# A nanobody against a plant short-chain dehydrogenase

A histidine stands on one helix of our target, among isoleucines, a leucine and an arginine. The target is a short-chain dehydrogenase from flowering plants, and the binder is a nanobody, numbered sequentially like the target. All structures and effects on binding here are computed from a model of the interface rather than measured.

Target: MRGHNSMENQGKKVLLTSNGDEISINIAYHLAQRGCRLVLMGNEGQLRSAADKIKGSLSGVVSVEVVGLDMEEESEAVFDDAVEKARRVLGNLDAFVNCYSYEGELTD

Starting binder: QVQLVESGGGLVQAGGSLRLSCAASGRTTENNVWGWFRQAPGKEREFVAVVLDGLDLTDYAHSVKGRFTISRDNAKNTVYLQMNSLKPEDTAVYYCAVLVSLRAGRSRRYWGQGTQVTVSS

Backbone model:
């Protein structure tokens, strides 16, 4: 069995928006495994459950925090405030990963 | 919108290699998330690989790390999956996906239709 390369992005501070789907949660898992510090943003209860599963599945110290936000709210000011909360949790922010996804239309 | 077309699947003996391609047509943005997923018969779809344009970072499922490589060709708006040292357990339909960034932390998700990879012993 091969060992995992958990330290390649150690210390990077990432805000990941998520609707709890398979794509976003798998990305969150692998970023945490690589040593990133994460804030997940979206439905708080759903994402706290996901964060707990990620932390329970990984050995070592992982940082997966949650900032709740109703992503269906259209106010940019509300989103900006949530981002500032995430920035305070992390200390700074190295990247956004926009994974609160809607299914795309199949025709133009 | 965006259409994704996978190609490069097929039948290969264990130990062999295949290169999958996923070409996107339509409008994309910068800082997209590109991924490969796979689904074997009777199983849930599982993550294989991702490239995060915003972080210039790739990552892989544990089961494929060291054997598979995801890469991008920006000029062709295409993502690739190079699969080496293939095993029978890699048999699945492989799907590419892209999350095209929108405002306020949102994205639009597109899936390809899939390409079959079959690895025989």
């Amino acid at each position: 069995m091969r060992g995992h390369n958990s330290m390649e992005n150690q210390g990077k501070k990432v805000l990941l928006t998520s609707n709890g789907d398979e794509i976003s949660i798998n990305i969150a898992y692998h970023l945490a495994q690589r040593g990133c510090r994460l804030v997940l943003m979206g439905n708080e209860g759903q994402l706290r459950s996901a964060a707990d599963k990620i932390k329970g599945s990984l050995s070592g110290v992982v940082s997966v925090e949650v900032v709740g936000l109703d992503m269906e709210e259209e106010s940019e000011a509300v989103f900006d405030d949530a981002v500032e909360k995430a920035r305070r949790v992390l200390g700074n922010l190295d990247a956004f990963v926009n994974c609160y996804s809607y299914e795309g239309e199949l025709t133009d | 919108q965006v259409q994704l077309v996978e190609s490069g699947g097929g039948l290969v003996q264990a130990g062999g290699s295949l290169r999958l391609s996923c070409a996107a047509s339509g409008r994309t943005t910068e800082n997209n998330v590109w991924g490969w997923f796979r689904q074997a018969p009777g199983k849930e779809r599982e993550f294989v690989a991702v490239v995060l344009d915003g972080l210039d970072l790739t990552d892989y499922a544990h089961s494929v790390k060291g054997r598979f490589t995801i890469s991008r060709d920006n000029a062709k708006n295409t993502v690739y999956l190079q699969m080496n040292s293939l095993k029978p357990e890699d048999t699945a339909v492989y799907y590419c996906a892209v999350l095209v960034s929108l405002r306020a932390g949102r994205s639009r998700r597109y899936w390809g239709q899939g390409t079959q990879v079959t690895v025989s012993s």

The binder's framework and CDR2 meet the helix carrying target H30, while CDR3 runs alongside target Y100 and Y102. Each step edits the incumbent, the best design so far.

## Step 1: S to L at position 101

Binder S101, in CDR3, grazes target N98. Would you expect leucine to destabilise the complex?

Prediction: Yes, severely. No reliable binding pose emerges. Perhaps this spot needs a small or polar side chain.

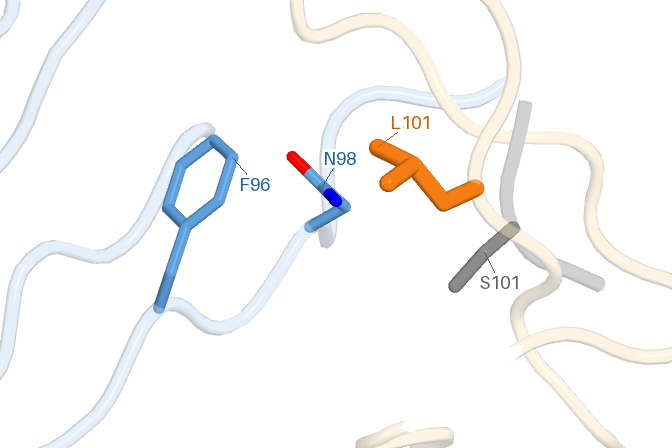
S to L at position 101 near target F96 and N98, with the old side chain gray, the new one orange and target residues blue. Only one of the repeated predictions is pictured each time, with dashes for its possible hydrogen bonds; a bond that most other predictions lack is treated as absent in the text.

## Step 2: V to I at position 33

Binder V33, in CDR1, brushes target I27, V97 and C99. True or false: isoleucine changes binding very little?

Prediction: True. Isoleucine skims the same residues plus target N98, apparently too lightly to matter.

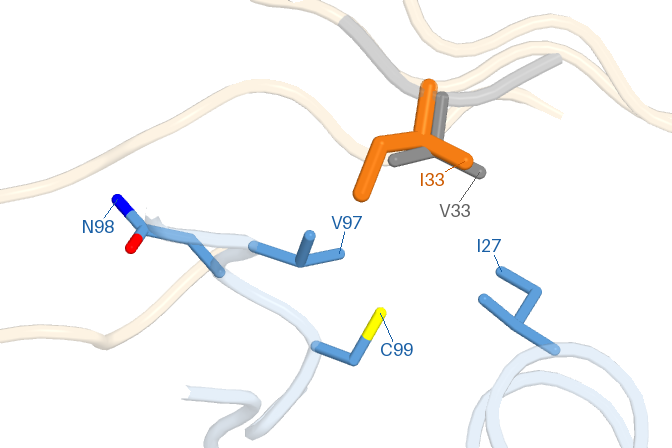
V to I at position 33, with target I27, V97, N98 and C99.

## Step 3: L to F at position 55

Binder L55, in CDR2, rests on target A95. How does phenylalanine alter the interaction?

Prediction: It leaves the strength about the same. The ring also reaches target N9, K12 and V14, but binder L52 loses target I27, which may offset the gain.

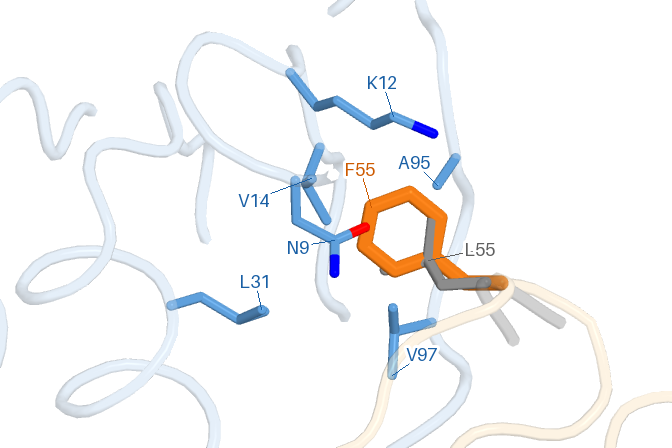
L to F at position 55, with target N9, K12, V14 and A95.

## Step 4: G to S at position 105

Binder G105, in CDR3, hydrogen-bonds through its backbone to target T17. Is binding diminished with serine?

Prediction: Yes, greatly. The bond survives, serine meets target F79 and F96, and binder R106 settles against target M71, but binder R103 loses its salt bridge to target E76. The loop may need glycine's compactness or backbone freedom.

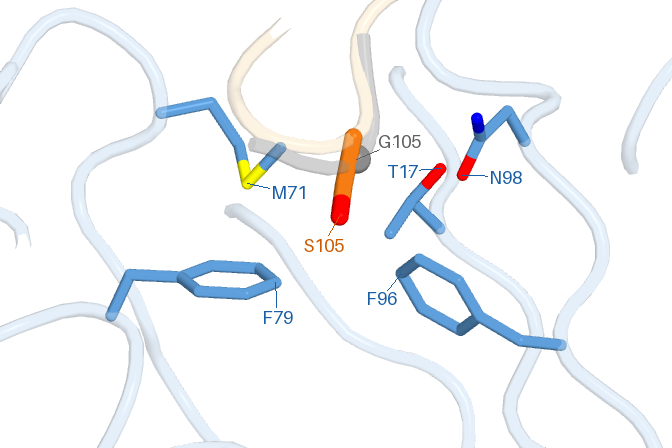
G to S at position 105, with target T17, F79 and F96.

## Step 5: L to V at position 55

Binder L55 still lies against target A95. How should a valine variant rank against the incumbent?

Prediction: Level with it. Valine keeps that contact, and binder R109 gains a salt bridge to target E103. This position seems to accept hydrophobic side chains of several sizes.

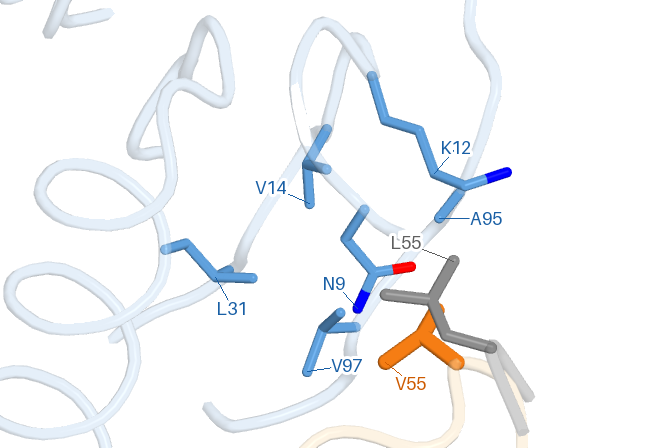
V replacing L at position 55, with target V14, L31 and A95.

## Step 6: A to F at position 104

Binder A104, in CDR3, touches target F79. Does phenylalanine make binding tighter?

Prediction: No, it is essentially unchanged. The ring adds target E74 and E76, acidic neighbours that probably offer it little. Binder R109 gains a salt bridge to target E103, while binder R103 loses its own to target E76.

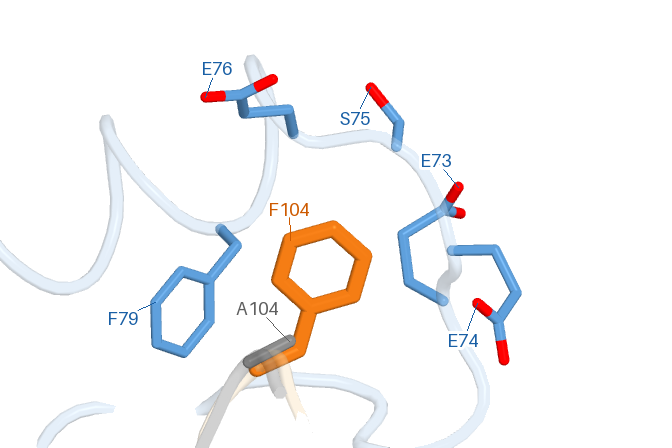
A to F at position 104, with target E74, E76 and F79.

## Step 7: V to W at position 33

Binder V33 sits just within reach of target I27, V97 and C99. Would you expect tryptophan to destabilise the complex?

Prediction: Yes, drastically. The binder's placement becomes uncertain. A space that accepts isoleucine is probably too small for a double ring.

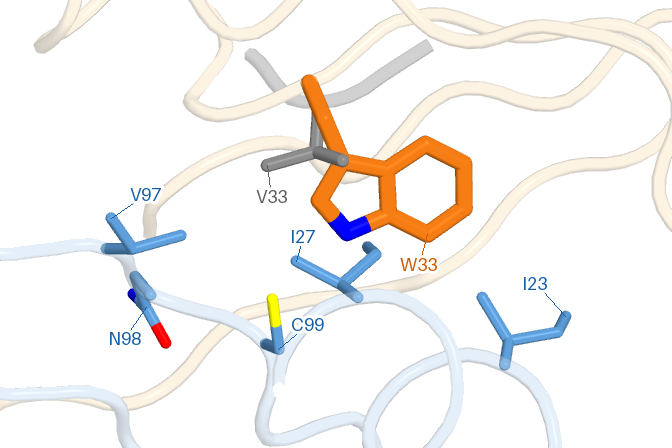
V to W at position 33, with target I27, V97 and C99.

## Step 8: Y to W at position 110

Binder Y110, in CDR3, leans on target G104. True or false: tryptophan makes little difference to binding?

Prediction: True. Tryptophan keeps that contact, though binder R108 loses its own with the same glycine. The larger ring seems to find nothing more to grip.

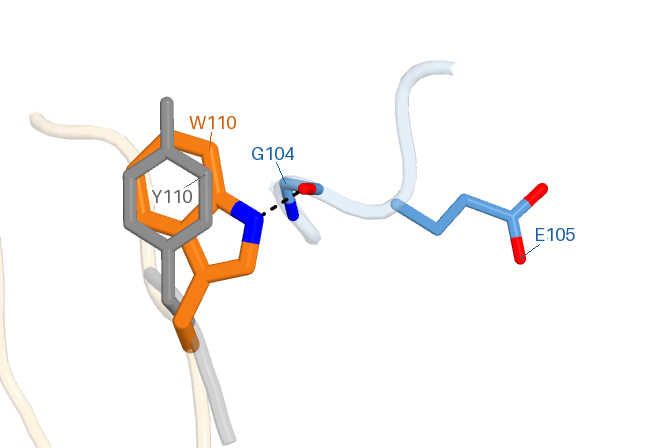
Y to W at position 110, with target G104 and E105.

## Step 9: R to H at position 109

Binder R109, in CDR3, forms a salt bridge with target D21, touches target I23, hydrogen-bonds to target S101, and pairs backbones with target Y102 and G104. What does histidine do to the interaction?

Prediction: It enhances it, and this variant becomes the incumbent. Histidine gives up those bonds, instead hydrogen-bonding to the backbone of target C99 and resting on target S101. Binder L55, R103 and S107 gain contacts with target V14, D108 and C99 respectively, while binder R108 and Y110 leave target G104. The shorter side chain may let CDR3 seat better, outweighing the salt bridge.

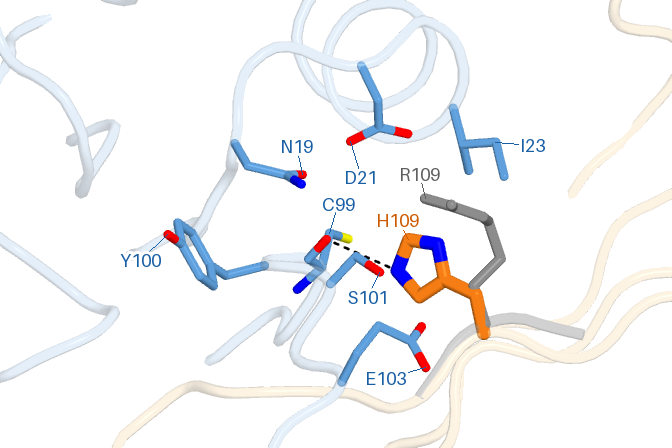
R to H at position 109, with target D21, C99 and S101.

## Step 10: D to L at position 59

In the new incumbent, binder D59 of CDR2 touches and hydrogen-bonds to target H30. Does leucine diminish binding?

Prediction: No, it enhances it, and the edit joins H109 in the incumbent. Leucine lies against target H30, L31 and R34, though the salt bridge from binder R103 to target E76 disappears. Burying aspartate costs it its surrounding water, so leucine probably suits this partly hydrophobic helix face better.

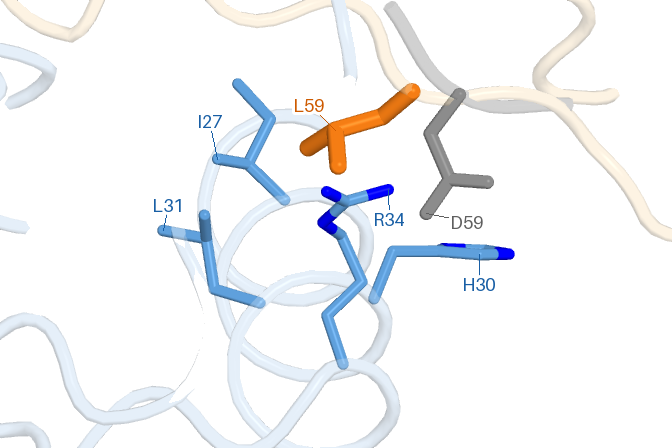
D to L at position 59, with target H30, L31 and R34.

## Step 11: S to W at position 107

Binder S107, in CDR3, touches target C99, pairs backbones with target Y100 and Y102, and adds another hydrogen bond to the Y100 backbone. Where should a tryptophan variant rank?

Prediction: Far below the incumbent. No dependable pose is found. Such close backbone pairing probably leaves no room for tryptophan.

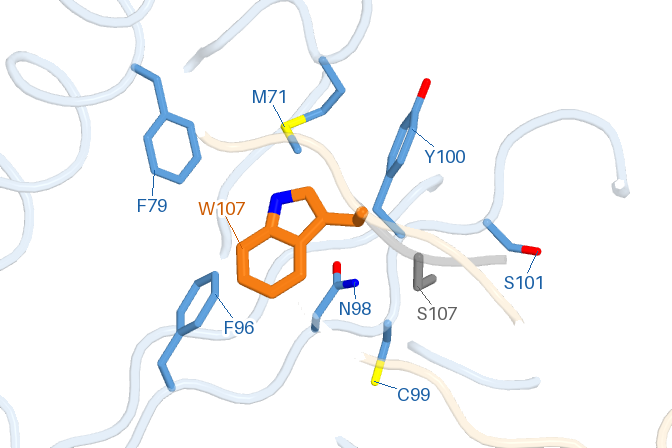
S to W at position 107, with target C99, Y100 and S101.

## Step 12: V to I at position 33

With binder H109 and L59 in place, V33 still only grazes target I27, V97 and C99. Does isoleucine now tighten binding?

Prediction: No, it stays much the same. Isoleucine presses on target I27 and binder R103 regains target E76, while binder L57 loses target N9. These small shifts may cancel.

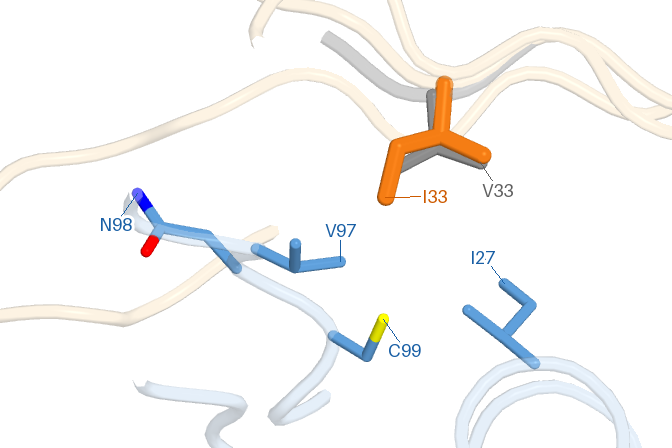
V to I at position 33 in the updated binder, with target I27, V97 and C99.

## Step 13: D to W at position 56

Binder D56, in CDR2, has only glancing contact with target N9. Would you expect tryptophan to destabilise the complex?

Prediction: No, stability likely stays the same. Tryptophan makes no lasting contact with the target, suggesting that it points into solvent.

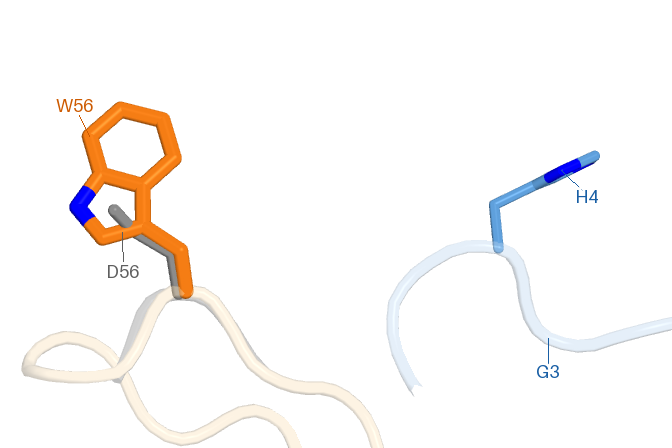
D to W at position 56, with target G3 and H4.

## Step 14: R to Y at position 106

Binder R106, in CDR3, hydrogen-bonds to the backbones of target M71 and E74 and lies on target Y102. True or false: tyrosine hardly changes binding?

Prediction: True. It keeps the M71 bond, drops the E74 bond and nestles among target M71, F79, Y100 and Y102. Binder G105 gains a backbone bond to target N98, while binder L57 and S107 lose target N9 and C99 respectively. Added packing seems to balance the losses.

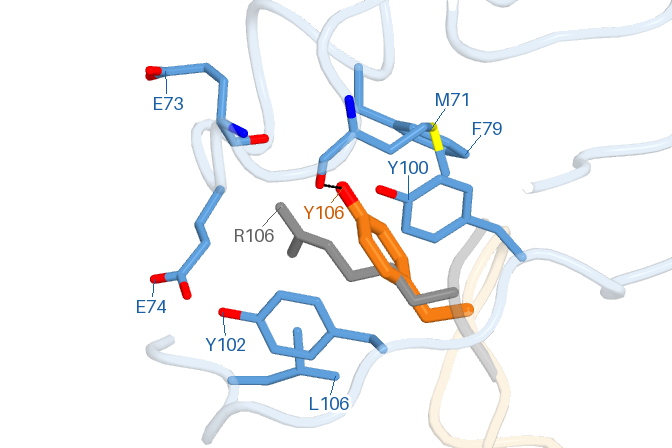
R to Y at position 106, with target M71, F79, Y100 and Y102.

## Step 15: T to I at position 58

Binder T58, in CDR2, brushes target R34. How does isoleucine affect the interaction?

Prediction: It leaves it practically unaltered. Isoleucine is just as peripheral. Binder L55 gains target L31, perhaps offset by binder E44 approaching the like-charged target E22.

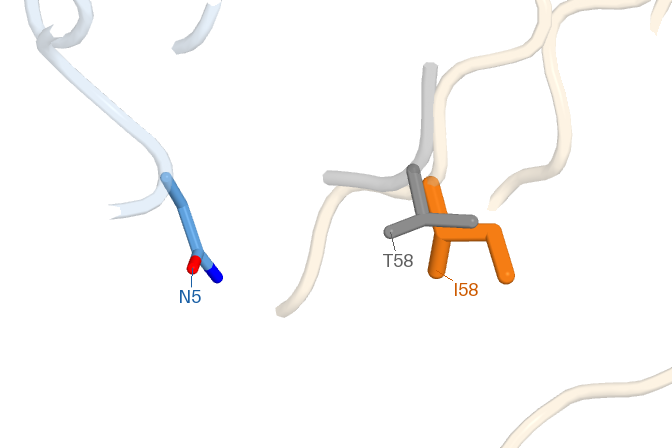
T to I at position 58, with target N5.

## Step 16: G to S at position 54

Binder G54, in CDR2, skims target A95. Is binding diminished in the serine variant?

Prediction: No, it is about the same. Serine hydrogen-bonds to the backbone of target F96, which may merely replace a bond to water.

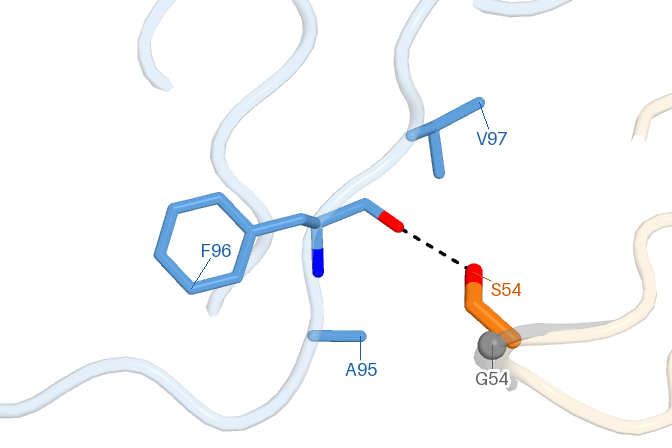
G to S at position 54, with target A95, F96 and V97.

## What the target wants

The best design carries R to H at position 109 and D to L at position 59, and its predicted binding is far better than the starting binder's, with a confidently modelled interface.

Final binder: QVQLVESGGGLVQAGGSLRLSCAASGRTTENNVWGWFRQAPGKEREFVAVVLDGLDLTLYAHSVKGRFTISRDNAKNTVYLQMNSLKPEDTAVYYCAVLVSLRAGRSRHYWGQGTQVTVSS

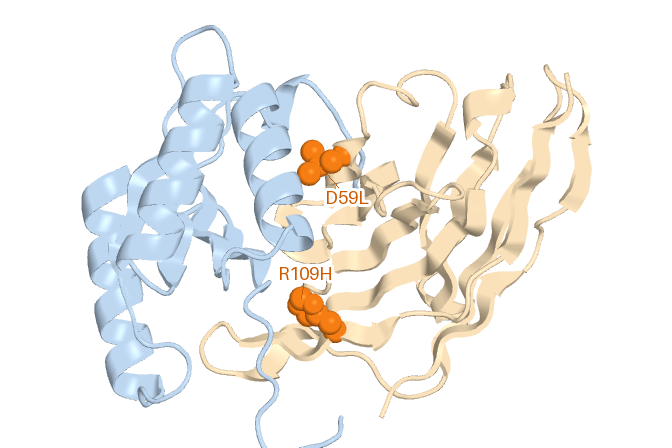
The final complex, with the target pale blue, the binder pale orange and the side chains that differ from the start as orange spheres.

The predictions favor hydrophobic cover for the target helix from I23 to R34. Binder F37, F47, V50, L52, L99 and W111 supply it, though they go untested here, and leucine improves on aspartate at position 59.

In CDR3, they favor a close fit to the target's main chain: histidine at binder position 109 bonding to target C99, and serine at 107 pairing with target Y100 and Y102. Binder G105 and S101 are best kept small, next to target T17 and N98 respectively. Position 106 accepts arginine or tyrosine, and position 55 valine, leucine or phenylalanine.

Above all, the predictions favor avoiding bulk where space appears tight: tryptophan at binder positions 33 and 107, leucine at 101, and even serine at 105. Larger side chains at 54, 56, 58, 104 and 110 bring no predicted gain, and neither an extra contact nor a salt bridge is enough by itself to mark a better design.